The target is a bacterial ATP synthase F1 complex delta/epsilon subunit N-terminal domain-containing protein.

Target sequence: MFGNGKNDSKVESFQLKILSPDKKYFDGEAISVSATNQHGPFDVLAEHTNFFSLLSSGVMVVKTSGGDLPIPMKTGIIKVANHQVIAFVNI

Starting nanobody binder, numbered sequentially along the chain: QVQLVESGGGLVQPGGRLRLSCAASGFTSKDMVIQWYRQSPGTERELVAAILFDEGRADYGDSVKGRFTISRDNAKTTVYLEMNSLKPEDTATYYCSAYYGDLEYWGRGTQVTVSS

Every structure and outcome here is a computed prediction, and nothing has been measured.

## Design 1: position 59

If you tried D59->T in the binder's CDR2, what outcome for binding would you anticipate? A predicted decline. D59 lies against target F52, S53 and L54 and hydrogen-bonds to the L54 backbone. With threonine the complex cannot be modelled reliably, perhaps because that anchor is disturbed. The starting binder stays.

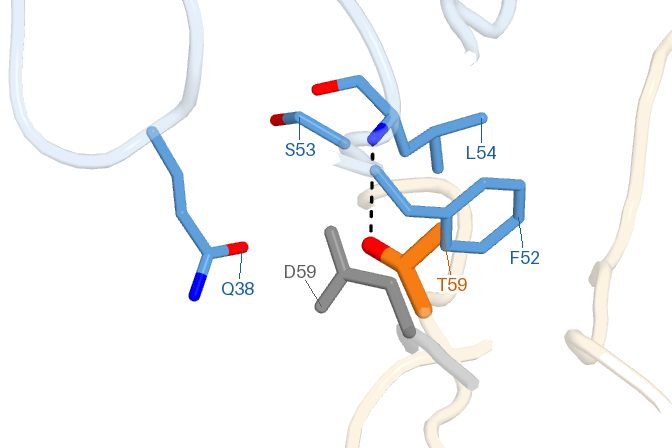
D59->T near target F52, S53 and L54, with the old side chain gray, the new one orange and target residues blue. Here and below, any dashes link polar atoms that lie close in one sampled model; only those that persist from model to model count as bonds in the text.

## Design 2: positions 55 and 102

Do E55->Y and D102->Q tend to improve or spoil binding? They are predicted to spoil it badly. Binder E55 in CDR2 has no persistent contact, while D102 in CDR3 forms a salt bridge with target K17 and touches L19. Glutamine lacks that charge, but no reliable pose emerges and either substitution could be responsible. Both are dropped.

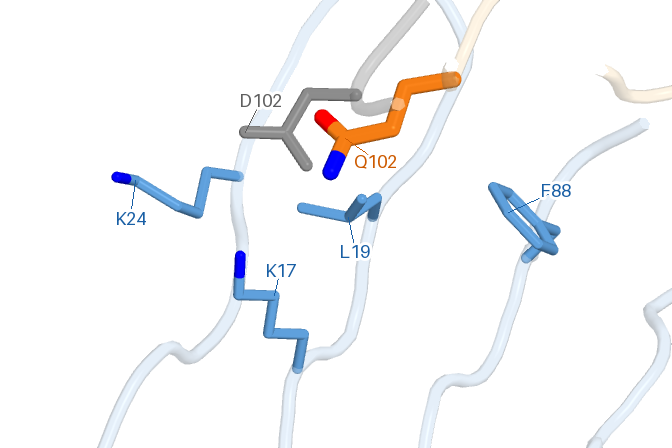
D102->Q with target K17, L19, K24 and F88.

## Design 3: positions 54, 59 and 101

How would you characterise the outcome of D54->E, D59->E and G101->T? Impaired binding, as modelled. Binder positions 54 and 101 make no steady contact before or after. The longer E59 still meets target F52, S53 and L54 but loses the backbone hydrogen bond, and binder Y37 loses its bond to target N90. Those losses may explain the decline, and the starting binder remains.

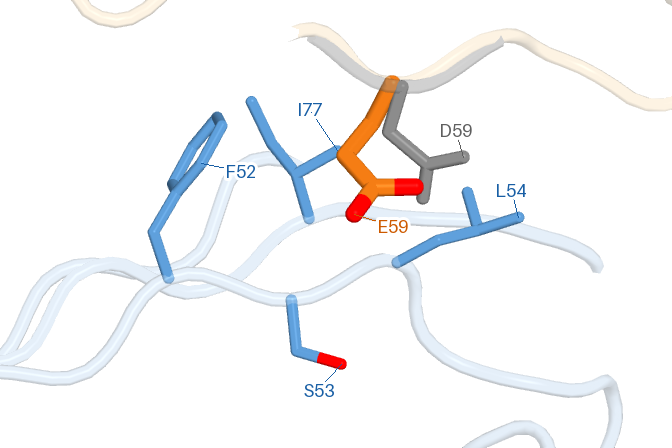
D59->E with target F52, S53, L54 and I77, the old binder laid onto the new pose.

## Design 4: position 33

Does V33->I help or hurt? It is predicted to help. In CDR1, valine touches target F52 and I77, and isoleucine also reaches K79 and F88. The extra carbon probably fills this largely hydrophobic patch better. Binder R57 gains contact with target F52, while binder D59 loses it and Y37 gives up its bond to target N90. This becomes the best design so far.

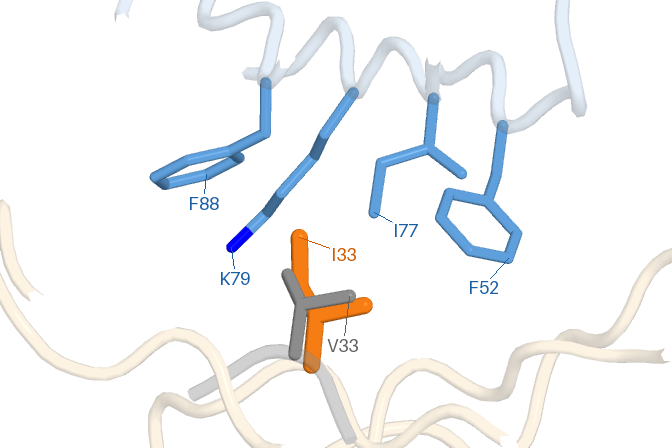
V33->I with target F52, I77, K79 and F88.

## Design 5: positions 50 and 99

What would you anticipate from A50->T with Y99->L? A large predicted decline. In CDR2, T50 adds target L54 and I77 to alanine's contact with F52. In CDR3, L99 keeps target F88 but loses I77. Binder I33 also loses target F88, and D59 loses S53. A hydroxyl among hydrophobic residues or the missing aromatic ring could be the cost. Neither substitution is kept.

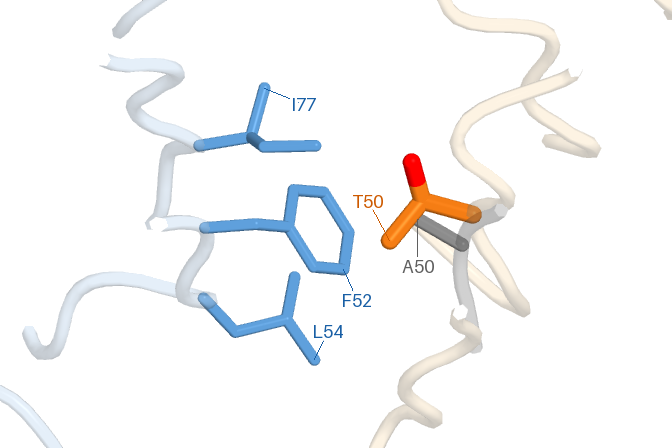
A50->T with target F52, L54 and I77.

## Design 6: position 102

Does D102->I tend to improve or spoil binding? The prediction is that it spoils it severely. In the best design so far, D102 forms salt bridges with target K17 and K24. Isoleucine retains only the contact with L19, which suggests that charge matters more here than hydrophobic surface. Aspartate stays.

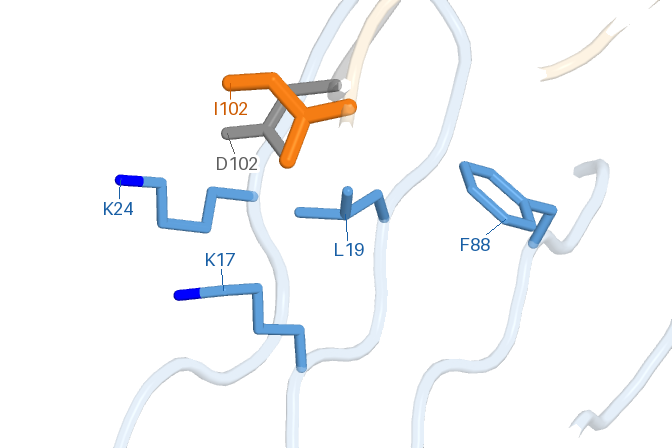
D102->I with target K17, L19, K24 and F88.

## Design 7: positions 57, 102 and 104

How would you characterise R57->L, D102->I and E104->Q together? Predicted binding is impaired. Position 102 again loses its salt bridges. In CDR2, L57 keeps target F52 but gives up arginine's contact and backbone hydrogen bond with N50. CDR3 position 104 only grazes target P21 either way. The decline is smaller than with D102->I alone, so the other substitutions may partly compensate, but the set is dropped.

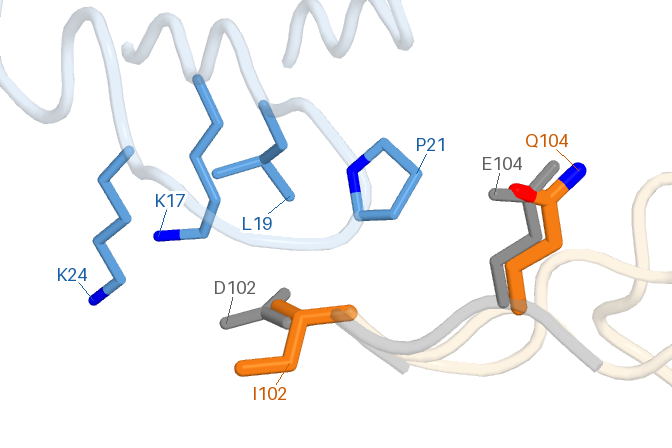
D102->I and E104->Q with target K17, L19, P21 and K24.

## Design 8: positions 31, 33 and 50

Do D31->M, I33->M and A50->V help or hurt? They hurt greatly in the prediction, leaving no dependable pose. Methionine cannot replace CDR1 D31's salt bridge to target K79, and the other substitutions alter side chains resting against target F52. Lost charge and crowding are both plausible causes. None is retained.

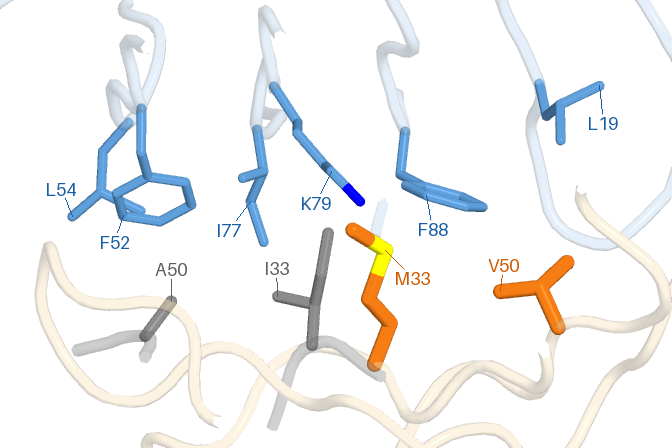
I33->M and A50->V with target L19, F52, L54, I77, K79 and F88.

## Design 9: positions 35 and 51

If you tried Q35->E with I51->L, what would you expect? A steep decline in predicted binding. Binder Q35 only brushes target I77, whereas glutamate presses against it, a probably costly place for a charge. CDR2 position 51 stays at the edge of target F52, and binder R57 loses contact with that ring. The pair is discarded.

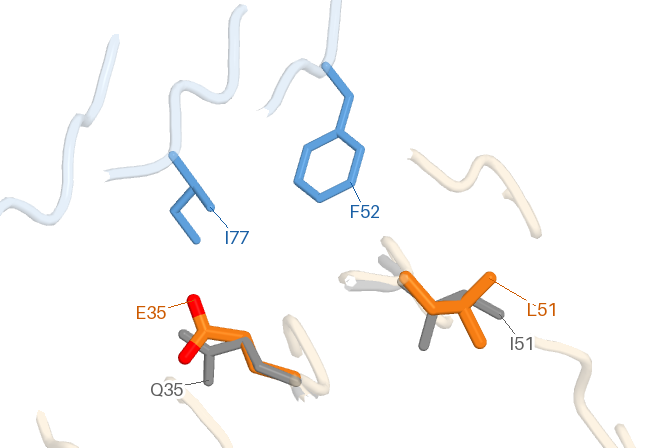
Q35->E and I51->L with target F52 and I77.

## Design 10: positions 57 and 99

Do R57->L and Y99->F tend to improve or spoil binding? They are predicted to spoil it. L57 again lets go of target N50, while F99 preserves tyrosine's contacts with target I77 and F88. The missing hydroxyl might matter, but the contacts do not show how. The best design so far is unchanged.

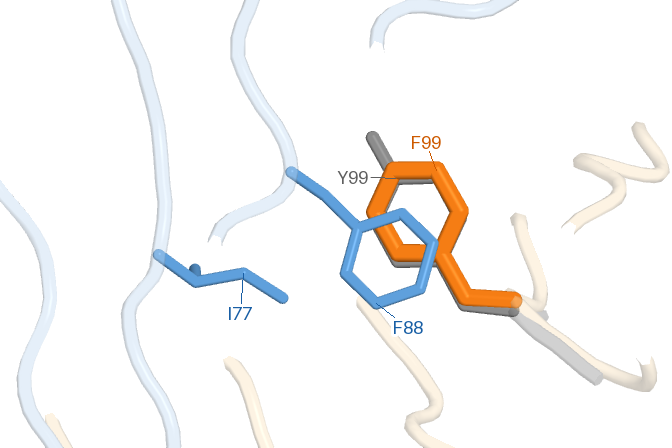
Y99->F with target I77 and F88.

## Design 11: positions 50, 52 and 99

How would you characterise A50->T, L52->N and Y99->Q? Heavily impaired predicted binding, with no trustworthy pose. Binder A50 and L52 both meet target F52, L52 also meets K79, and Y99 covers I77 and F88. Making them all polar probably weakens the hydrophobic interface, though no single cause is isolated. All are dropped.

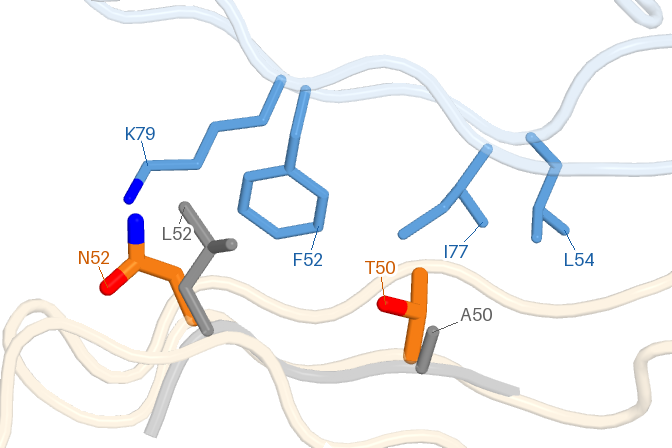
A50->T and L52->N with target F52, L54, I77 and K79.

## Design 12: positions 51 and 102

Do I51->V and D102->M help or hurt? They are expected to hurt a great deal. Binder position 51 remains marginal to target F52. M102 touches target L19 but loses the salt bridges to K17 and K24, echoing isoleucine. Binder E104 settles closer to target P21, evidently without compensating. Neither substitution goes forward.

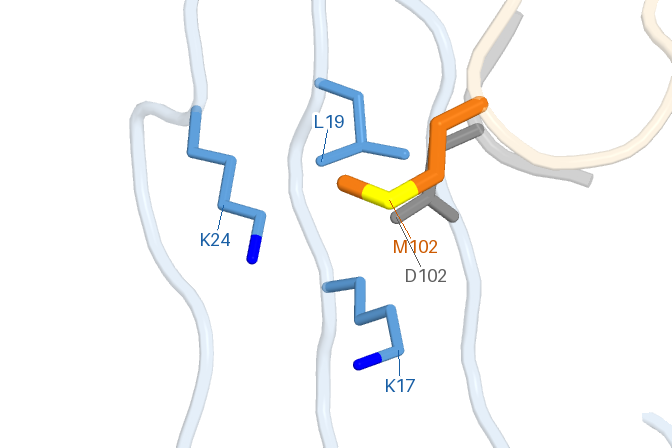
D102->M with target K17, L19 and K24.

## Design 13: positions 52, 57 and 104

What would you anticipate from L52->A, R57->L and E104->Q? A predicted improvement. A52 still touches target F52 and K79, L57 keeps F52 while losing N50, and Q104 still grazes P21. Binder E55 now forms a salt bridge with target K79 and contacts A81. The smaller alanine may let CDR2 settle closer, though credit belongs to the group. All three join the best design so far.

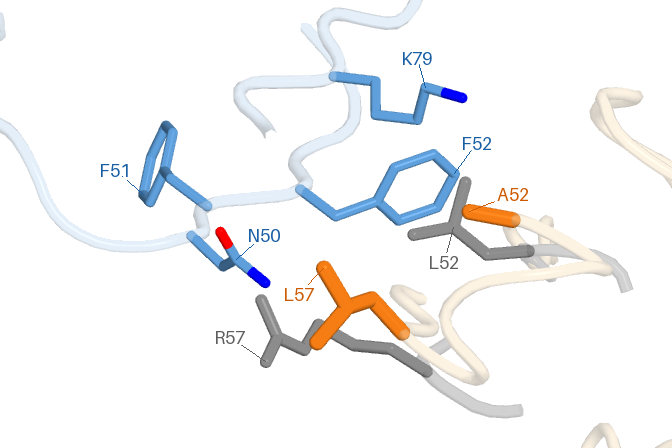
R57->L and L52->A with target N50, F51, F52 and K79.

## Design 14: positions 51 and 57

Do I51->L and L57->F tend to improve or spoil binding? They seem to do neither in the prediction. F57 adds target N50 to its contact with F52, and L51 stays peripheral. The larger ring appears tolerated without clear benefit, so the pair is not adopted.

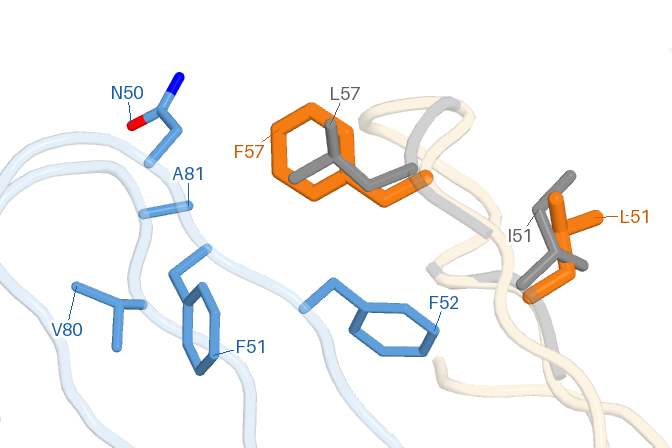
L57->F and I51->L with target N50, F51, F52, V80 and A81.

## Design 15: position 101

How would you characterise G101->E? Predicted binding is essentially unchanged. Neither residue makes lasting target contact from this CDR3 position, so the new charge presumably has no partner. Glycine stays.

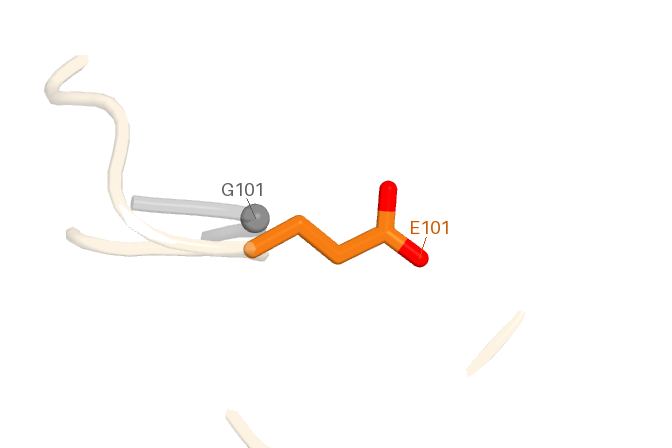
G101->E, with no target residue close enough to be drawn.

## Design 16: position 102

Does D102->E help or hurt? Neither, as modelled. Aspartate here pairs with target K17 and touches L19. Glutamate keeps both and reaches K24, but also approaches the negative target D27. Binder K65 and Q104 gain contact with target Q38 and P21, respectively. Attraction and repulsion may cancel, and D102 is retained.

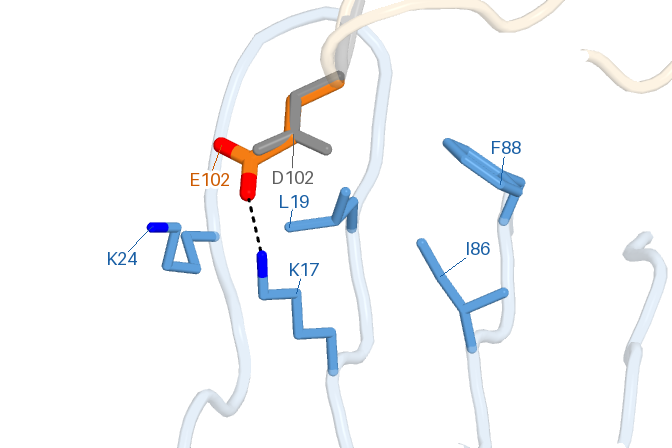
D102->E with target K17, L19, K24, I86 and F88.

## Design 17: positions 33 and 102

If you tried I33->D with D102->I, what would you expect? A large predicted decline. D33 forms a salt bridge with target K79 but abandons F52, I77 and F88. Binder D31 loses its own bridge to that lysine, and I102 loses target K17. Small gains elsewhere, including binder Y37's bond to target N90, apparently cannot offset the lost packing and charge pairs. Both substitutions are dropped.

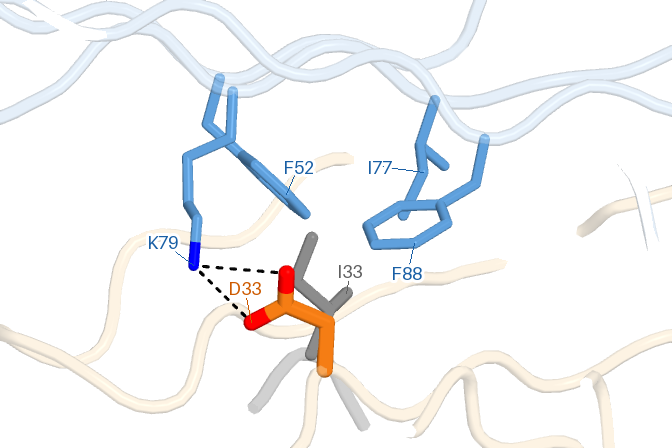
I33->D with target F52, I77, K79 and F88.

## Design 18: positions 35 and 53

Do Q35->F and F53->I tend to improve or spoil binding? They are predicted to improve it. In CDR1, F35 extends glutamine's contact with target I77 to F88 and I91, while CDR2 position 53 has no steady contact either way. Binder Y37 now touches target I91 and hydrogen-bonds to its backbone, and Y99 reaches L19. Binder I33 loses target F88, and L47 loses I77. The new ring in a hydrophobic patch is the likelier cause, though it is not tested alone. Both are kept.

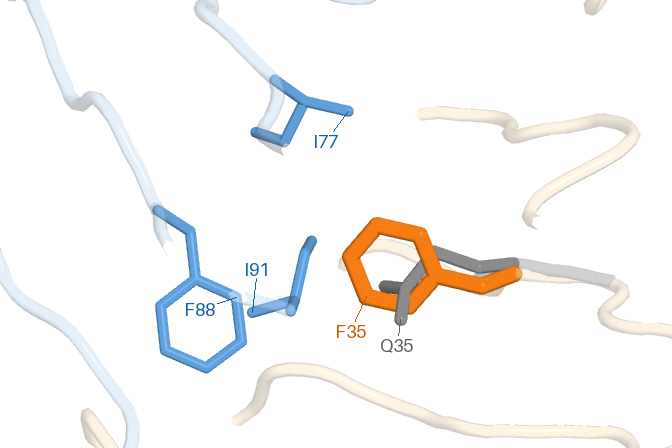
Q35->F with target I77, F88 and I91.

## What the target wants

Design 18 is the best overall. It carries V33->I, Q35->F, L52->A, F53->I, R57->L and E104->Q, and is predicted to bind far better than the start, with a confidently modelled interface.

Final sequence: QVQLVESGGGLVQPGGRLRLSCAASGFTSKDMIIFWYRQSPGTERELVAAIAIDEGLADYGDSVKGRFTISRDNAKTTVYLEMNSLKPEDTATYYCSAYYGDLQYWGRGTQVTVSS

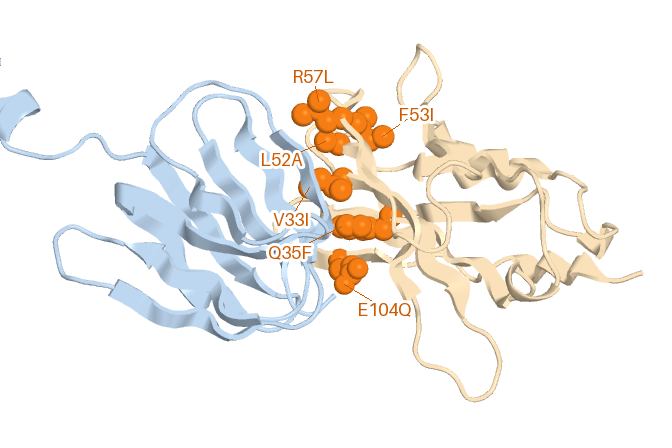
The final complex, with the target pale blue, the binder pale orange and side chains that differ from the start as orange spheres.

The predictions favor a hydrophobic center. Binder I33, F35 and Y99 together cover target F52, I77, F88 and I91, with framework Y37 and L47 alongside. Small alanines at binder 50 and 52 sit against target F52, flanked by leucine or phenylalanine at 57.

Around that center, they favor acidic side chains facing the target's lysines: binder D31 and E55 at K79, and aspartate or glutamate at 102 beside K17. Binder D59 supplies a hydrogen bond to the target L54 backbone.

Above all, the predictions argue against removing the charge at binder 102. Designs that replace D59 or Y99, enlarge A50, or put an acid at 33 or 35 also fare worse, although most of that evidence comes from combined substitutions.